A minibinder against peptide deformylase

The binder covers a surface of peptide deformylase formed by exposed beta strands, the loops around them and the end of a helix. This surface mixes hydrophobic side chains, charged residues and accessible backbone, and the 76-residue binder lies across it with two helices and their connecting loop.

Target sequence: MARLKVLTFPDPRLRKVAAPVIKFDKSLEKITSDMLETMYSEDGIGLAATQVDIHMRIIVMDISEARNEPKIFINPEFKILNDKSLLSFIEGCLSVPGVSEEITRPDNIILTWQDINGTIHEDKPSGLLTVCIQHEIDHLEGKLMVDYLSPLKRDRIRKKATK

Starting binder sequence: SKKEIRRLRKQLKYYRKLVRKADRYQKKLNAEFKAAGGKPYKQPEYKKKGEKNFKYRNRVQAKIDKIEKALEALSQ

Folding the sequences together gives this model.
Amino acid sequence: MARLKVLTFPDPRLRKVAAPVIKFDKSLEKITSDMLETMYSEDGIGLAATQVDIHMRIIVMDISEARNEPKIFINPEFKILNDKSLLSFIEGCLSVPGVSEEITRPDNIILTWQDINGTIHEDKPSGLLTVCIQHEIDHLEGKLMVDYLSPLKRDRIRKKATK
Amino acid sequence: SKKEIRRLRKQLKYYRKLVRKADRYQKKLNAEFKAAGGKPYKQPEYKKKGEKNFKYRNRVQAKIDKIEKALEALSQ
Repeated sequence: MARLKVLTFPDPRLRKVAAPVIKFDKSLEKITSDMLETMYSEDGIGLAATQVDIHMRIIVMDISEARNEPKIFINPEFKILNDKSLLSFIEGCLSVPGVSEEITRPDNIILTWQDINGTIHEDKPSGLLTVCIQHEIDHLEGKLMVDYLSPLKRDRIRKKATK
Repeated sequence: SKKEIRRLRKQLKYYRKLVRKADRYQKKLNAEFKAAGGKPYKQPEYKKKGEKNFKYRNRVQAKIDKIEKALEALSQ
């Protein structure tokens, strides 16, 4: 397993849109393993492949208290079932170090993804998982948590990050 | 009727107040979370309380939405 370099805002590679995973092979297993090691070593609860300059639709996540329940989401998609049902938490991001901001997201979604073997899964996540998975899917679309903030706040964060 | 519209507007005002209270409580939870280091897996009560608060908020919002639809229909 290898520790990958995490890209930080405003690096333009964070804005690339990830491509679907087609082959569920040993190289995919190595990528997800390296991403999990990177996530844990950086003390993160989630990591998208875009954040490590891999432009494939891959997410790793572990929101467990014991940090021992890794989850892998390949080609994840979600559909909002009720856009008036919301959930808000303070979000941080490995790619925006030192920044914590309240972000509001839909909490009534249906999530579809593939596991490491290419098997399709569907679920209605709840709570923190629902917020976290949307955060990571945003990365695959070239979106960052700072995009939800006012232009003034985002510019302040950009200036601080480039000092 | 005018009486039904008045009743619904009074209910709407009440439920909107409950949403504002829920939002203030969330701001308090968020401040405590940040002050404690901002790590979700180290603060399971933040996850639990936030989820409970928003479950409540969403139920109240659904009542607001229903009342708003009823008021819209009565104003036609």

All structures and changes in binding are computational predictions, unconfirmed by measurement. Each candidate makes one substitution in the best design so far and is compared with that design.

We begin with Q61D in the binder's second helix, where the glutamine only grazes target K84. The substitution is predicted to lower affinity. No reliable bound arrangement emerges, and so faint an original contact does not explain the loss.

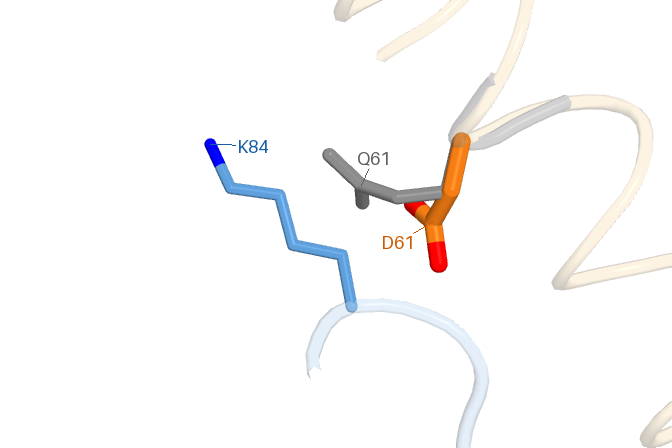
Q61D beside target K84, with the old side chain gray, the new one orange and target residues blue. In every panel, a dashed line is a polar contact in that particular model; the description keeps to bonds found in a majority of the models.

Q26S shortens a first-helix glutamine that brushes target S88 and E102. In the model, this candidate binds about as strongly as the starting design, which stays in place. Serine keeps the same light contacts. Binder K27 gains a salt bridge to target E102 while binder K34 and P40 lose some packing, changes that may offset one another.

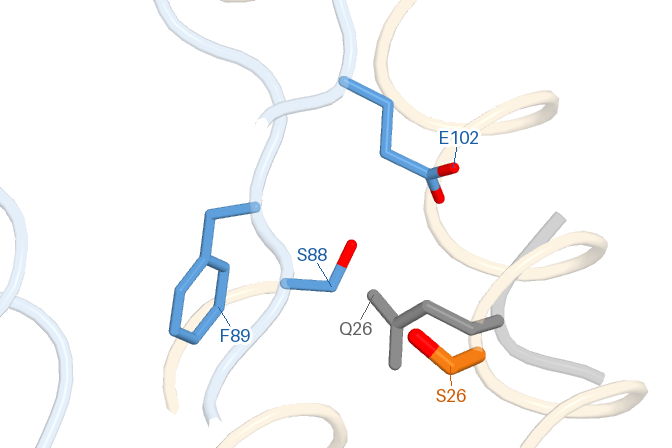
Q26S with target S88, F89 and E102.

N30L replaces a first-helix asparagine that rests against target I90 and hydrogen bonds to target E102. Predicted binding is greatly impaired, and the binder cannot be placed with confidence. Leucine is similar in size but has no side-chain hydrogen bonding, which suggests that polarity matters here.

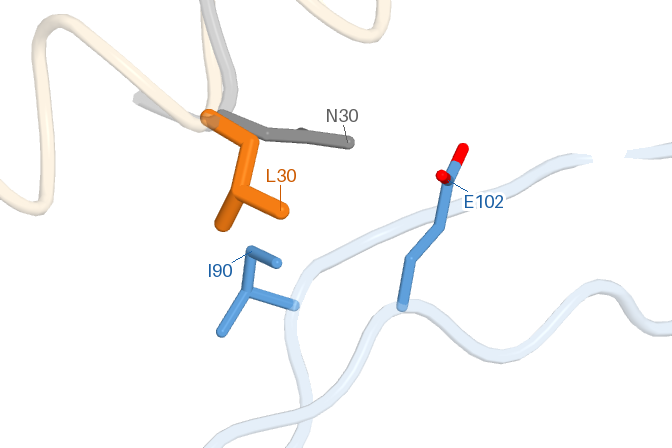
N30L with target I90 and E102.

E51D shortens a second-helix glutamate that contacts target F89 and G127 and hydrogen bonds to the backbone of target L128. The candidate is expected to associate about as readily as the best design so far, and is not kept. Aspartate retains the backbone bond as the binder shifts, gaining first-helix contacts with target S88 and F89 but losing the salt bridge from binder K39 to target D43 and some packing by binder F54. The trade appears roughly even.

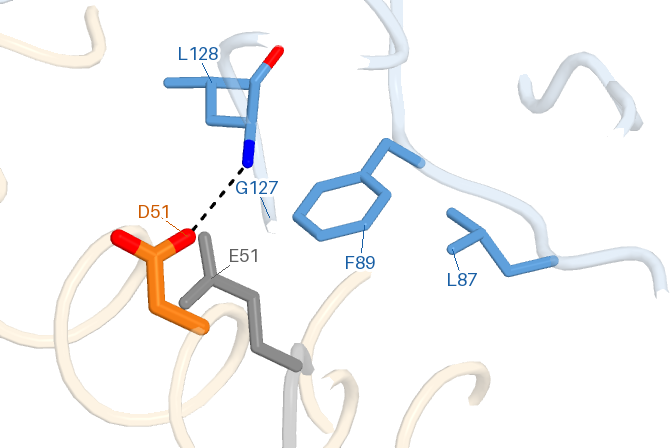
E51D with target L87, F89, G127 and L128.

F33I exchanges a first-helix aromatic ring, which lies against target I90, for a smaller branched side chain. The computed effect on binding is strongly unfavorable, with no dependable pose. Being hydrophobic is apparently not enough, and the ring's reach or flat face may be needed.

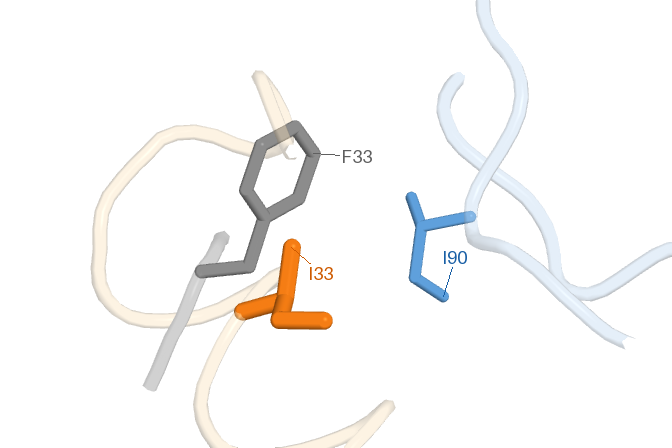
F33I with target I90.

D65L removes a negative charge from the second helix, at the edge of contact with target K84. This candidate is predicted to underperform the best design so far. Its placement is uncertain, but a lost attraction to the lysine is a plausible cause, since charges interact without close packing.

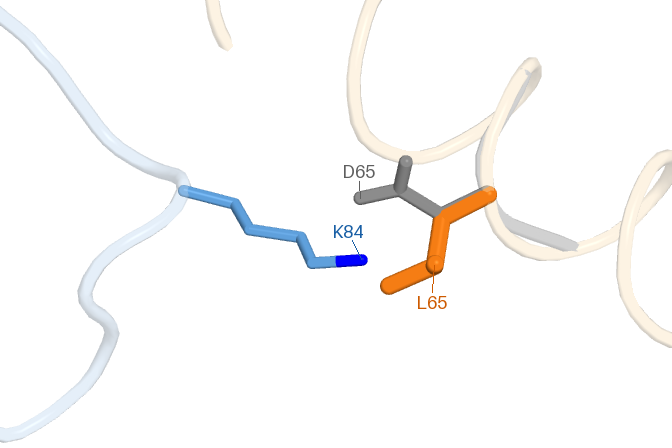
D65L with target K84.

R57F puts a ring in place of a second-helix arginine that skims target L86. The prediction is a large drop in affinity, with no trustworthy pose. That light contact hardly accounts for it, though the arginine's charge or flexibility may contribute.

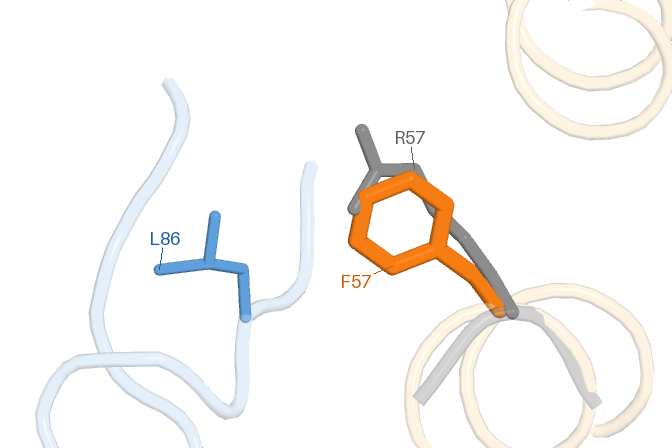
R57F with target L86.

N58Y alters a second-helix asparagine that sits against target S85 and hydrogen bonds to target S85, D107 and the L86 backbone. The modelled candidate binds far less strongly than the best design so far. No convincing pose is found, probably because the bulky tyrosine cannot fit into this compact polar network.

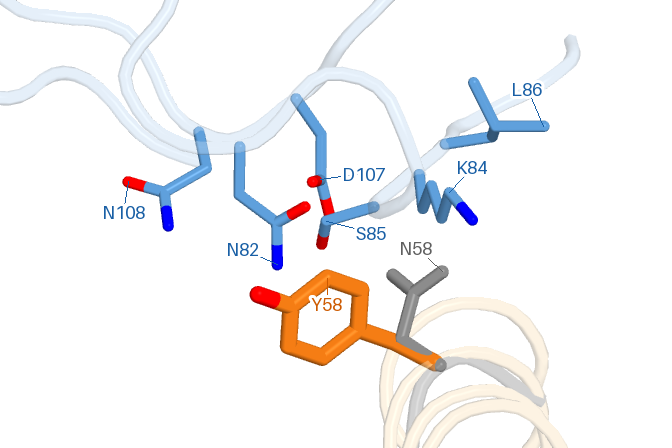
N58Y with nearby target residues, including S85, L86 and D107.

F54N replaces a second-helix ring lying along target strand residues L86, L87 and S88. Predicted binding improves, and this candidate becomes the best design so far. Asparagine still touches target L87 and adds hydrogen bonds to target D107 and the L86 backbone. Elsewhere, binder K27 pairs with target E102 and binder N30 bonds to the target S88 backbone, although packing against target I45 and the backbone bond of binder N58 are lost. The strand seems to reward a partner for its polar groups, which phenylalanine cannot supply.

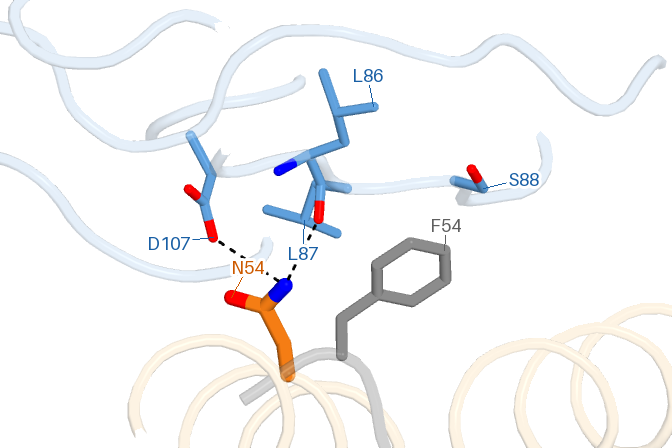
F54N with target L86, L87, S88 and D107.

K47Q, made on the F54N design, neutralizes a second-helix lysine that leans on target L128. The computed effect is unfavorable. Glutamine keeps that contact, so packing does not explain the result, and the missing positive charge may be responsible.

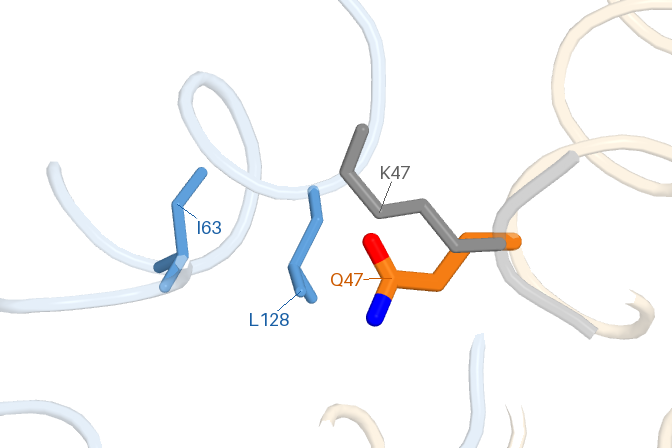
K47Q with target I63 and L128.

N54H returns to the asparagine that touches target L87 and bonds to target D107 and the L86 backbone. This candidate is predicted to far outperform the best design so far, and takes its place. Histidine gives up those bonds, lies against target L87, S88 and F89, and hydrogen bonds to the S88 backbone. Binder N58 also recovers its bond to the target L86 backbone. Histidine probably succeeds by combining the packing of a ring, as in phenylalanine, with hydrogen bonding, as in asparagine.

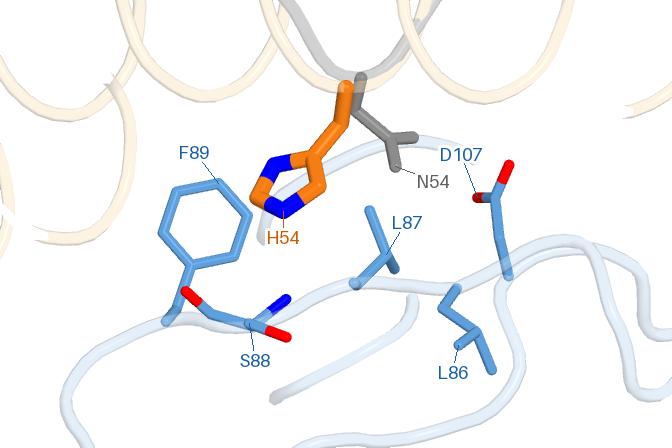
N54H with target L86, L87, S88, F89 and D107.

K47Q is now made on the H54 design, where the lysine still rests on target L128. It is predicted to lower affinity here too, even though glutamine keeps the contact and binder N30 gains a hydrogen bond to target E102. The same result in two backgrounds points to a property of lysine itself, perhaps its charge.

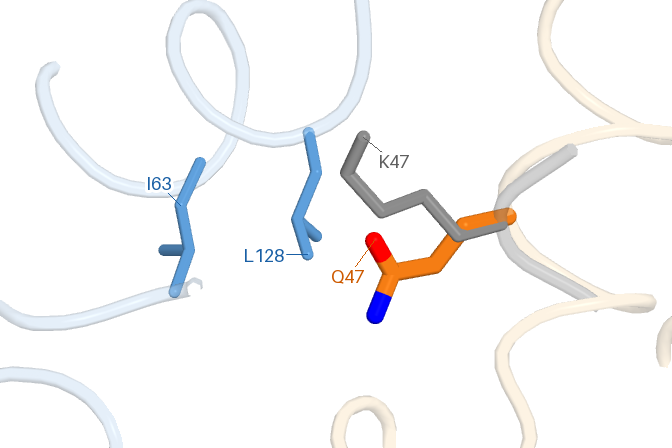
K47Q in the H54 design, with target I63 and L128.

K47G removes the side chain that meets target L128 altogether. In the model, the candidate binds less strongly than the best design so far. Glycine only grazes target F89, and binder E51 trades its bond to the target L128 backbone for contacts with target S126. Binder R57 and Q61 also lose their hold on target K84. Like glutamine, glycine lacks the charge, and it may loosen the helix as well.

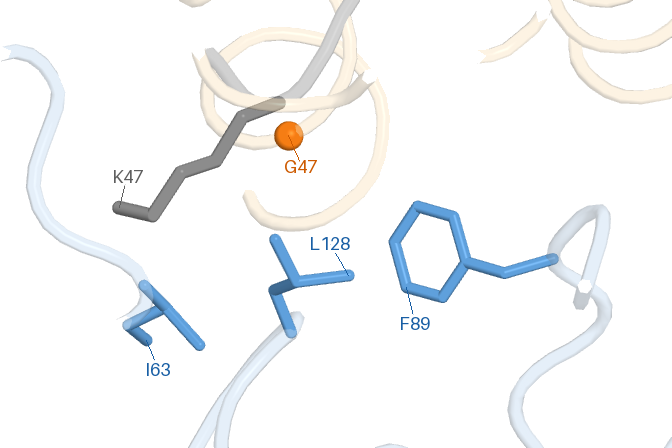
K47G with target I63, F89 and L128.

N30S shortens the asparagine that now bonds to the target S88 backbone and touches target I90. Predicted binding is severely impaired. Serine keeps the I90 contact and bonds to target E102, while binder Q26 takes over the backbone bond. Binder H54 loses contact with target F89, and binder R57 its bond to the target K84 backbone. Taken with N30L, this suggests that the position needs both the reach and the polarity of asparagine.

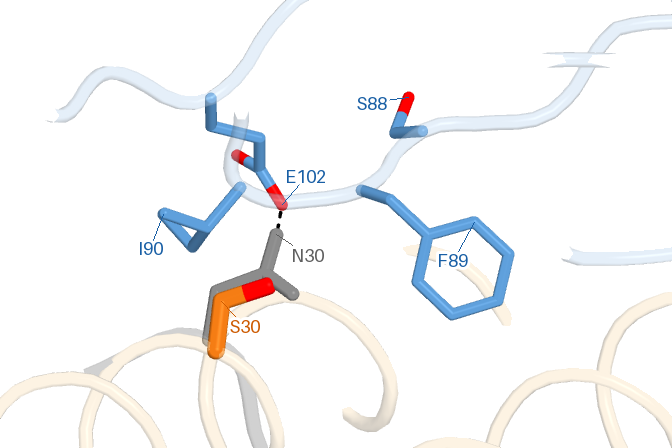
N30S with target S88, F89, I90 and E102.

K27L replaces the first-helix lysine that forms a salt bridge with target E102. The candidate is expected to associate far less readily than the best design so far. Its pose is unresolved, but leucine cannot pair with a carboxylate, so the lost bridge is a likely cause.

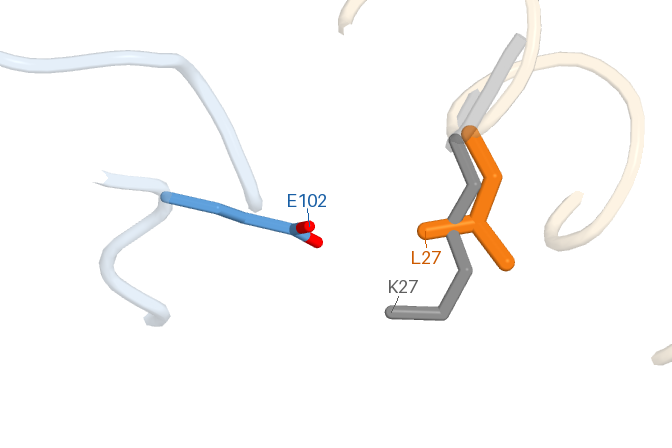
K27L with target E102.

E72K reverses a charge near the end of the second helix, where the glutamate has no lasting contact with the target. The computation shows essentially no effect on binding, and the substitution is not kept. Lysine finds no steady partner either, presumably because the position is too far from the interface.

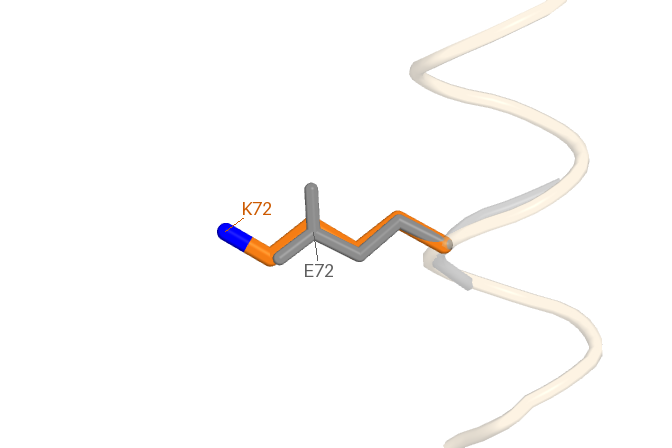
E72K, with no target residue close enough to be drawn.

The best design overall differs from the start only by F54H, reached through F54N and then N54H. It is predicted to bind far better than the starting design, and its interface is modelled with confidence.

Final binder sequence: SKKEIRRLRKQLKYYRKLVRKADRYQKKLNAEFKAAGGKPYKQPEYKKKGEKNHKYRNRVQAKIDKIEKALEALSQ

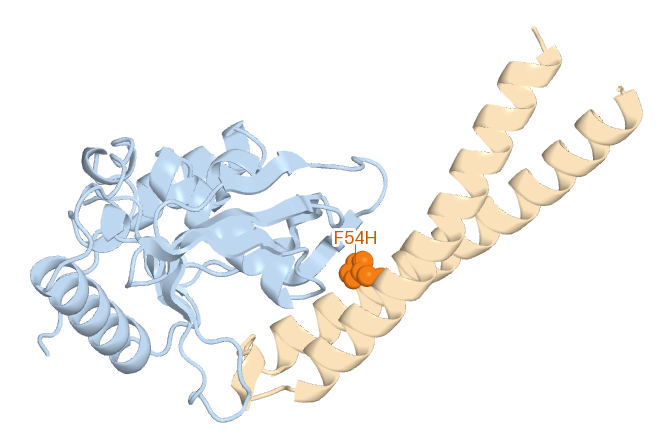
The whole final complex, with the target pale blue, the binder pale orange and the F54H side chain as orange spheres.

The predictions favor a binder that both packs against the target strand from L86 to I90 and hydrogen bonds to its backbone. Binder position 54 does best with histidine, a ring that can do both. Positions 30 and 58 favor asparagine, the first bonding to the target S88 backbone and the second to target S85, L86 and D107. Position 33 favors an aromatic ring against target I90. Binder Y46 also packs and bonds along this strand, while binder K39 and Y41 engage target D43, though these three are untested.

Around that core, the predictions favor lysine at binder position 27 opposite target E102, lysine at 47 beside target L128, and either glutamate or aspartate at 51 for the L128 backbone. They also favor keeping binder R57, Q61 and D65 near target K84, whereas positions 26 and 72 tolerate the changes tried. The changes to avoid are hydrophobic replacements for binder K27, N30, R57 or D65, a bulky ring at 58, smaller side chains at 30 or 33, and loss of the lysine at 47.